# A nanobody on the strand and helices of a RelE/ParE toxin

The surface this nanobody covers is a short β-strand near the target's N-terminus and the helices beside it, a patch of aliphatic and aromatic side chains mixed with charged ones. The target is a type II toxin-antitoxin system RelE/ParE family toxin from Collinsella, or possibly one domain of it.

Target sequence: MTYRIRVVPALTERLGEITTYIRDDLGLPKSASMLYDDLEAKFAVIEEFPRAYMVDKDASRAIGEEIRGVSIRSFKLLYWIDDAEQTVLAFAILFRGEDPKALSKNTFLL

Starting nanobody: QVQLQESGGGLVQPGGSLRLSCAASGTSSNIVNMGWYRQAPGKERELVASIIGRSVLSYAESVEGRFTISRDNVKNTLYLQMNSLKPEDTAMYYCRDYVEGSWGQGTQVTVSS

Computed backbone of the complex, before any changes:
């Protein structure tokens, strides 16, 4: 059974900021494009197998829910599974080494 | 470089509907990571709806259930179907391509009796 993926608006905005930085500040437009390609590939897996990627223990502790993470280039995408609605909510993307301890339940609501 | 052209704005009564279009050109590839934004007078530009890849959607809470984002890959065109329009939806509406960071020129939507 396929899950629907939703992203919170804040994640959409963050992705735009990241790709603008990669493209304009780093001068790497192909890398910015490939970030979205890789994201789509990971979403395709998650739609079919929402539990394919590991639980992120630090994010789960910070939020108080079971949070899973998947690497996308030098970033980690965080998502939560709503089995009742058969929906996956993607809500954050972190740089490698970024501390997820600042995350909270309010991050879902953004 | 991607070029974006919005159309479909106009004046409409409360409760009415409009369909915005954003035609993308200047590339041989389909543009698949796009969104609609709006800016009302005196306010910051805000995300209205986005589509990432084939089917990954996001909607602002204020428009959920009333607006629908969609894309026609053959025409390389992004749409925003806007139903049950309210005066609070009055704004300049912009489409955006996330990969190149391009913006359209905007199309005005005015909801007034």

Residues are numbered sequentially along each chain, not by an antibody scheme. Every structure here is computed, and every change in binding is a prediction rather than a measurement.

At the outset, the nanobody's CDR2 runs along the target's strand at I5 and V7 and reaches helical residues Y36, L39, F43 and E47. CDR3 meets target T12, T19, R23, S33 and Y36, while the framework touches R6, P9, T12 and E13. Each mutant is made from the working design, the best so far, and compared with it.

## CDR2 against the strand and helices

I52A/G53I/R54A scores far below the starting design. Binder I52 rests against target Y36 and L39, while G53 and R54 only graze target E40. The mutant has no reliable pose, so its contacts cannot be read. It shrinks a hydrophobic contact, adds bulk at a glycine and removes a charge all at once, and any of these could be responsible.

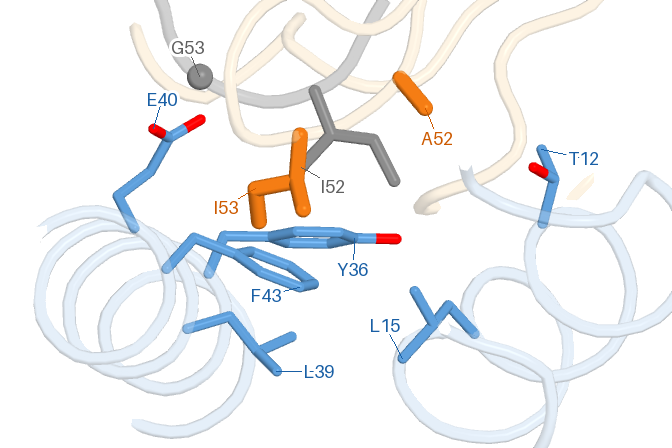
G53I and I52A near target Y36, L39, E40 and F43, with old side chains in gray, new ones in orange and target residues in blue. Each close-up shows one of several predicted models, with close polar atoms joined by dashes; the description keeps to bonds found in a majority of the models.

S58G also falls far below the working design. The binder's serine lies against target V7 and hydrogen-bonds to its backbone. Glycine has no side chain for either job and makes the chain more flexible, which may be why this sequence finds no dependable placement.

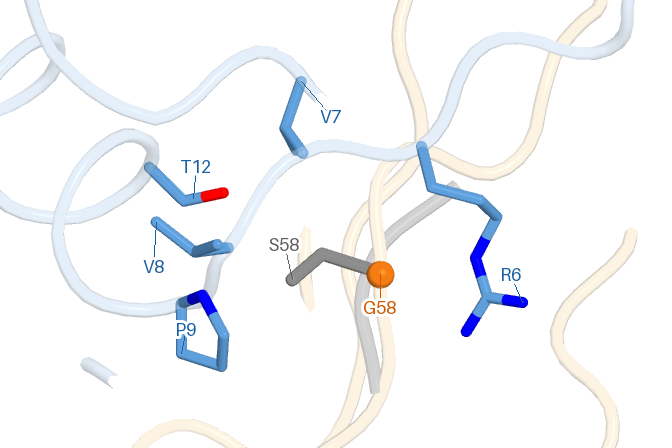
S58G laid onto the earlier design's pose, beside target R6, V7, V8, P9 and T12.

With S50L, the score is far lower. Binder S50 hydrogen-bonds to target T12, and with leucine the pose becomes uncertain. Leucine cannot make that bond and needs more room, so the site probably suits a small polar group.

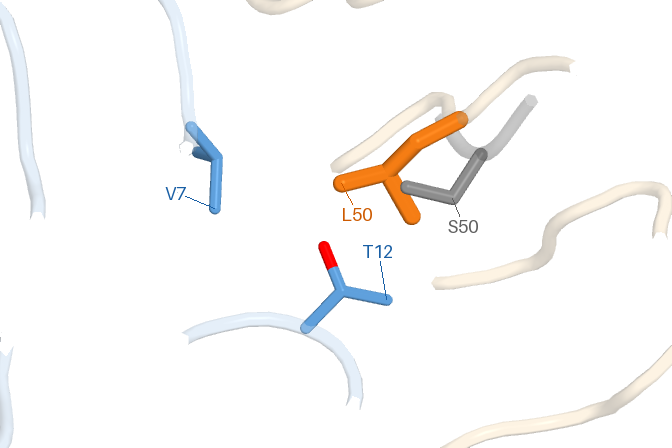
S50L with target V7 and T12.

L57M scores about level with the working design. Binder position 57 pairs with target V7 through a backbone-to-backbone hydrogen bond, as neighboring β-strands do. Methionine keeps that bond, which needs no side-chain atoms. Leucine stays.

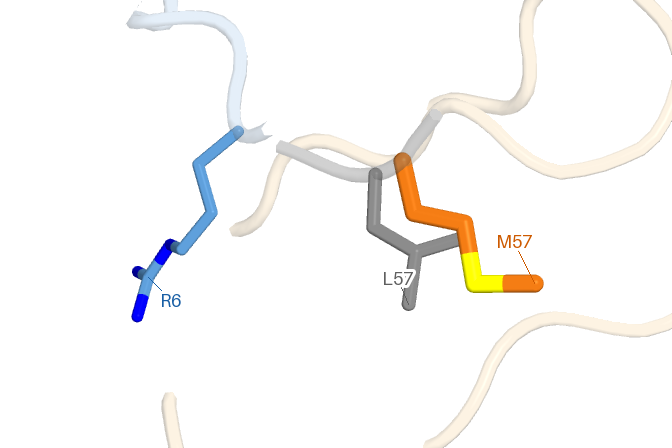
L57M next to target R6.

G53R lands far below the working design. Binder G53 only brushes target E40, and although arginine might seem a natural partner for glutamate, no convincing complex emerges. The loop may need glycine's backbone freedom, or may lack space for a side chain. Either would fit the earlier mutant containing G53I.

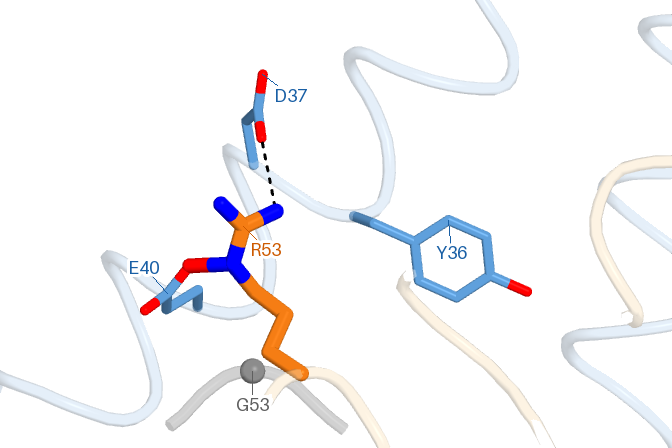
G53R near target Y36, D37 and E40.

Y59D scores far below as well. The binder's tyrosine makes only glancing contact with target R6 and P9, yet the aspartate mutant cannot be placed with confidence. Such light contacts do not explain the drop, though the ring may help support the nanobody's own structure.

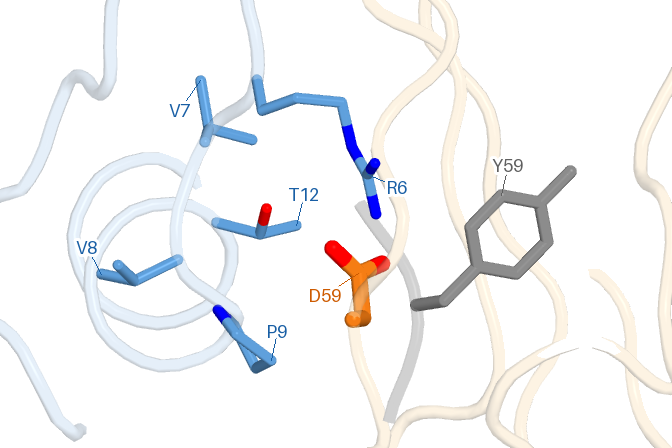
Y59D laid onto the earlier design's pose, near target R6, V7, V8, P9 and T12.

For S58R, the result is a score far below the working design. The serine's small hydroxyl, bonded to the backbone of target V7, gives way to a long charged group, and the pose is unresolved. Crowding against the strand is plausible, but size cannot be the whole story, since glycine fares poorly in this same background.

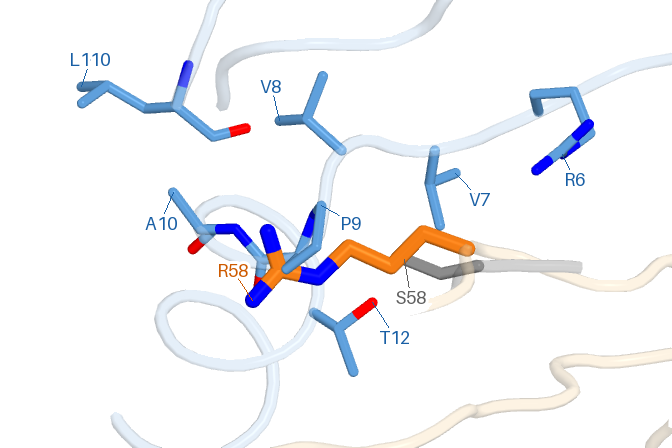
S58R laid onto the earlier design's pose, among target R6, V7, P9, A10, T12 and L110.

L57F leaves the score essentially unchanged. Phenylalanine makes the same backbone bond to target V7 as leucine, and its ring adds no notable contact. Extra hydrophobic bulk seems to offer nothing here, and the mutation is not kept.

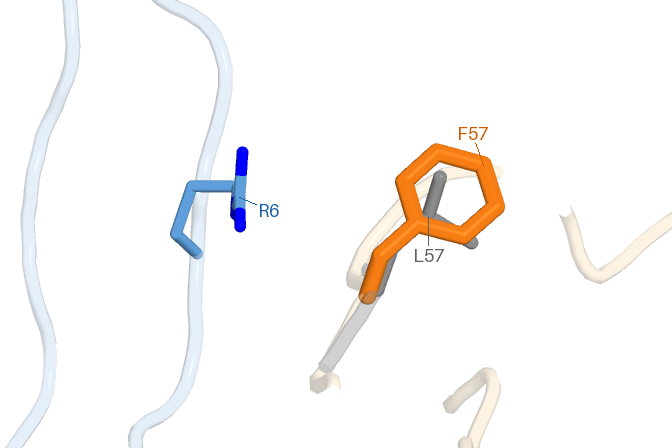
L57F next to target R6.

S50N/I52K/S58G comes in far below the working design. The original binder residues contact target T12, Y36 with L39, and V7 respectively, and the mutant has no trustworthy pose. Lysine would bring a charge into a hydrophobic patch, but S58G alone already gives a large drop here, so the blame cannot be assigned.

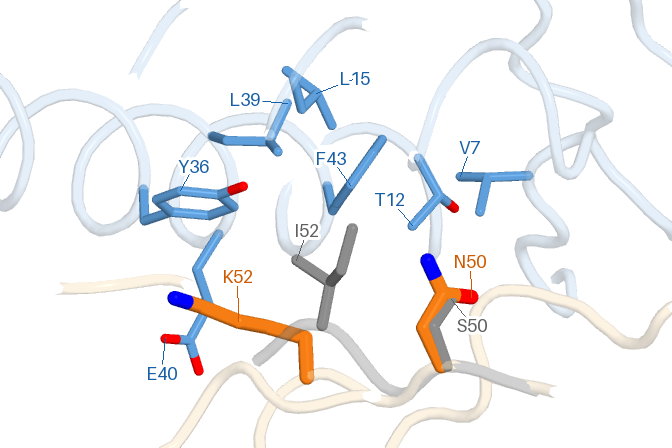
I52K and S50N laid onto the earlier design's pose, with target V7, T12, Y36, L39 and F43.

## CDR3 at target R23, and the strand pairing

E100G scores far below the working design. Binder E100 hydrogen-bonds to target R23 through its backbone. Glycine could do that in principle, yet the prediction settles on no firm arrangement. One possibility is that it makes this short CDR3 too flexible.

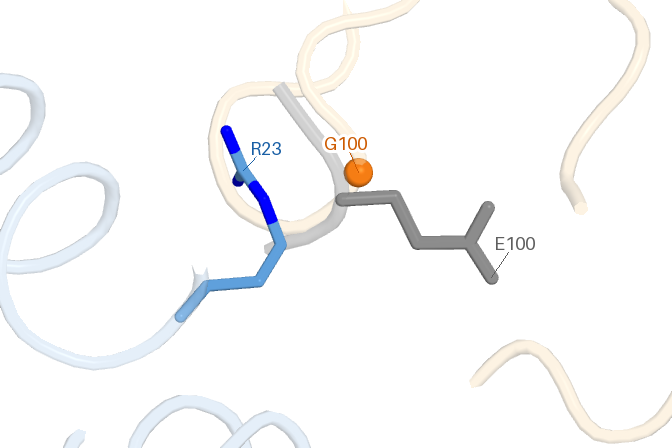
E100G beside target R23.

L57T scores above the working design and takes its place. The backbone bond to target V7 persists, while binder V99 loses its contact with target Y36, so the contacts do not explain the gain. Threonine branches at its β-carbon, unlike leucine, methionine or phenylalanine, and such residues favor an extended backbone. That may steady the strand pairing.

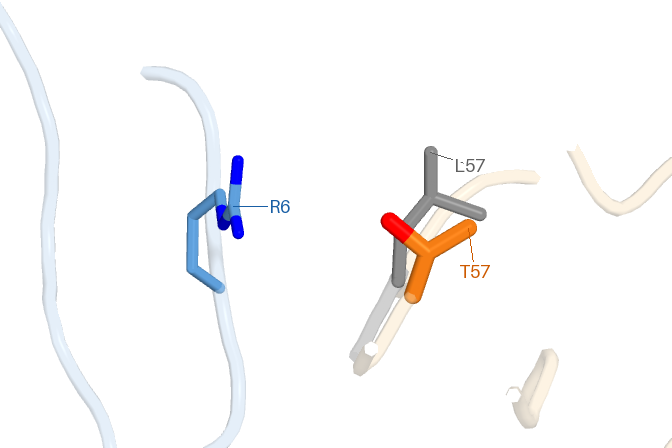
L57T next to target R6.

E100R, added to that design, scores above it and is carried forward. The backbone bond from binder position 100 to target R23 fades to a marginal touch, while binder V99 settles back against target Y36. Charge pairing would predict the opposite outcome, since an arginine replaces a glutamate near another arginine. The benefit may instead come from how the loop sits.

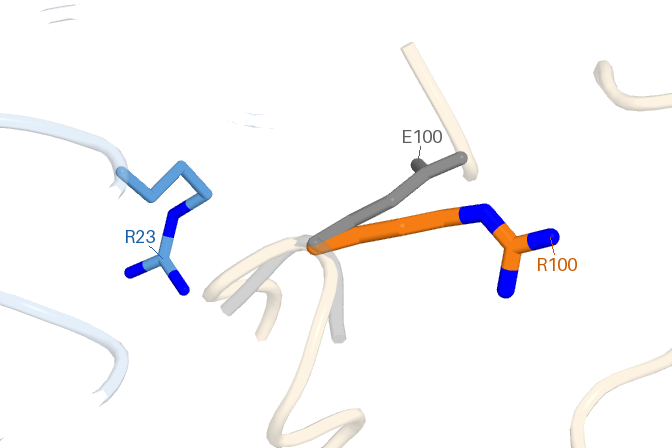
E100R beside target R23.

## The hydrophobic patch and its neighbors

N33Y/I52L/V56K drops far below the working design. Binder N33 and I52 both lean on target Y36, and V56 nestles among target I5, V7 and F43. No credible pose remains after the changes. Burying lysine in that nonpolar pocket looks costly, and tyrosine could crowd Y36, but neither is tested alone.

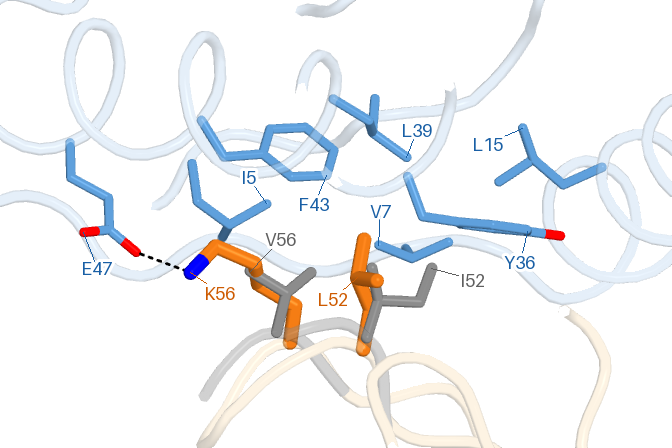
V56K and I52L among target I5, V7, L15, Y36, L39, F43 and E47.

S58G, now made alongside T57 and R100, scores above the working design and is kept. The serine's hydrogen bond to target V7 disappears, and glycine hardly touches that residue. Binder S50 now fits against target T12, while I52 loses contact with target L39, suggesting a small shift in how CDR2 sits.

The same mutation scores far below the starting design when made there. The two backgrounds differ only at positions 57 and 100, so one or both of those changes alter what position 58 tolerates. Perhaps the neighboring threonine holds the strand well enough to make the serine dispensable.

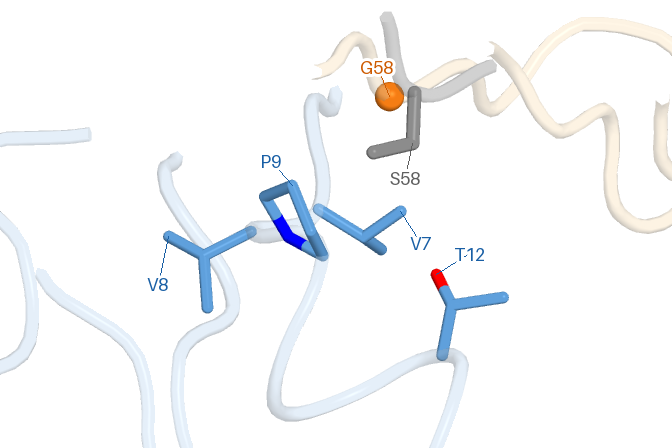
S58G beside target V7, V8, P9 and T12.

N33W/T57K/Y59E ends up far below the working design. Beforehand, binder N33 contacts target Y36, T57 pairs with V7, and Y59 skims R6, V7 and P9. Afterward the placement is unreliable. A large ring at 33 and an acid at 59 both echo earlier low-scoring mutants, and lysine removes the branching at 57, but their effects cannot be separated.

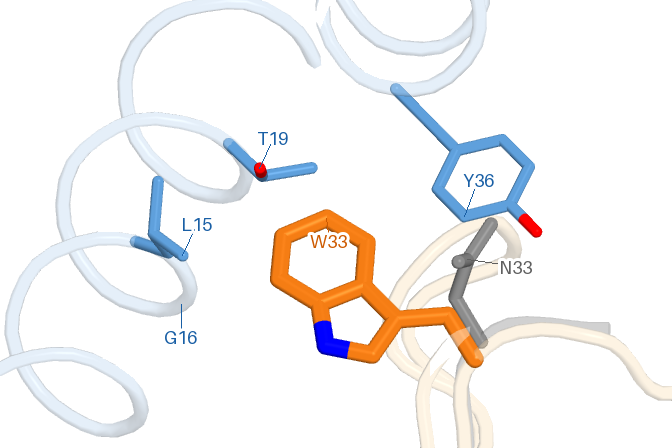
N33W near target L15, G16, T19 and Y36.

V32N/I52L/Y98L scores above the working design and replaces it. Binder V32 scarcely reaches target E40, and asparagine has no stable target contact. At 52, leucine rests on target V7 where isoleucine rested on Y36. At 98, leucine keeps the tyrosine's contact with target Y36 but gives up its contact with T12 and its backbone bond to R23.

Elsewhere, binder R100 gains a backbone bond to target R23, Y37 lets go of target E13, and S50 no longer sits snugly against T12. The two leucines may fit the hydrophobic patch better as a pair, though no single mutation can take the credit. The result does show that leucine at 52 can be accommodated, despite its presence in an earlier low-scoring mutant.

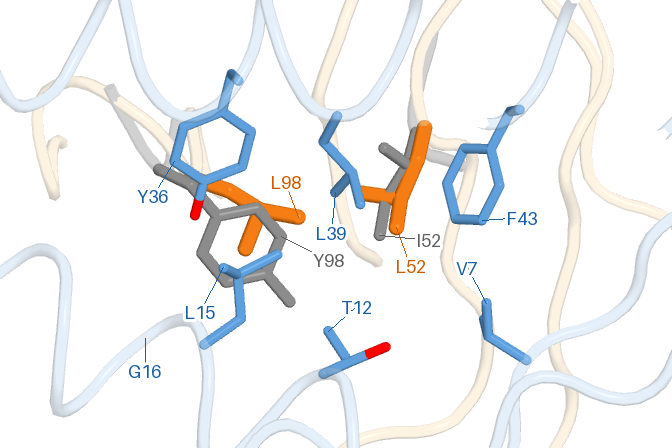
Y98L and I52L among target V7, T12, L15, Y36, L39 and F43.

L52I/G58S/R100E, which restores three starting residues, scores far below the working design. Here the contacts can be read, and they look attractive. Binder I52 trades target V7 for Y36, L39 and F43, S58 regains its contact and hydrogen bond with V7, and E100 keeps the backbone bond to R23. Binder N33 also gains a hydrogen bond to target E40, while R54 loses its backbone bond to that residue.

These contacts do not account for so large a drop. The outcome agrees with the earlier gains from G58 and R100, and it shows that a busier interface need not mean stronger predicted binding.

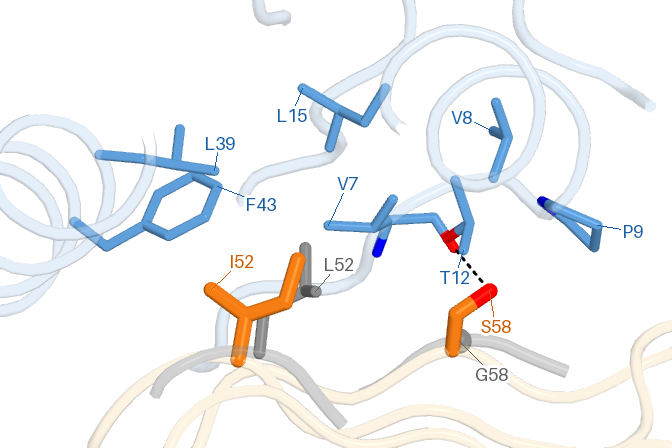
L52I and G58S with target V7, P9, T12, L15, L39 and F43.

T57I scores on a par with the working design, so threonine stays. The backbone bond to target V7 holds, although binder L52 loses its contact with that residue. Isoleucine is β-branched but has no hydroxyl, which fits the idea that shape matters more than polarity at 57.

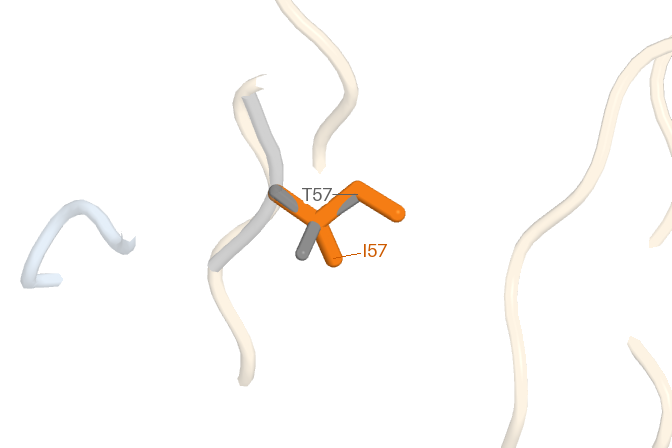
T57I, with no target residue close enough to be drawn.

## What the target's surface asks for

The best design carries V32N/I52L/L57T/S58G/Y98L/E100R. It scores far above the starting nanobody, and its interface is predicted with confidence.

Final nanobody: QVQLQESGGGLVQPGGSLRLSCAASGTSSNINNMGWYRQAPGKERELVASILGRSVTGYAESVEGRFTISRDNVKNTLYLQMNSLKPEDTAMYYCRDLVRGSWGQGTQVTVSS

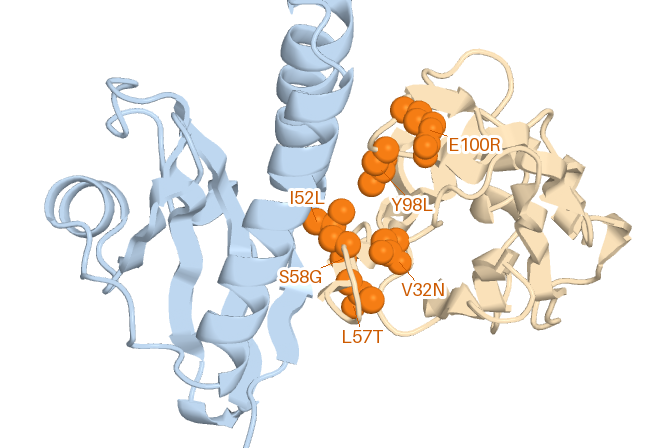
The whole final complex, with the target in pale blue, the binder in pale orange and side chains that differ from the start as orange spheres.

The predictions favor a CDR2 that pairs its backbone with target V7, using a β-branched residue at binder position 57. Nonpolar side chains cover the neighboring surface: binder V56 against target I5 and F43, L52 against V7, L98 and V99 against Y36, and framework L47 against P9 and T12. Binder N33 also borders Y36.

Polar contacts surround that core. Binder S50 bonds to target T12, R54 and S55 engage target E47, and E64 forms a salt bridge with target R6, though only S50 among these is mutated alone. CDR3 holds target R23 through its backbone, with arginine favored at 100 over glutamate or glycine.

The predictions argue against leucine at 50, arginine at 53 or 58, and aspartate at 59, each tested in the starting design. On the weaker evidence of combined mutations, they also disfavor lysine at 52 or 56 and large rings at 33. Glycine at 58 is favored only with T57 and R100 already in place, so that choice should be judged together with the rest of the binder.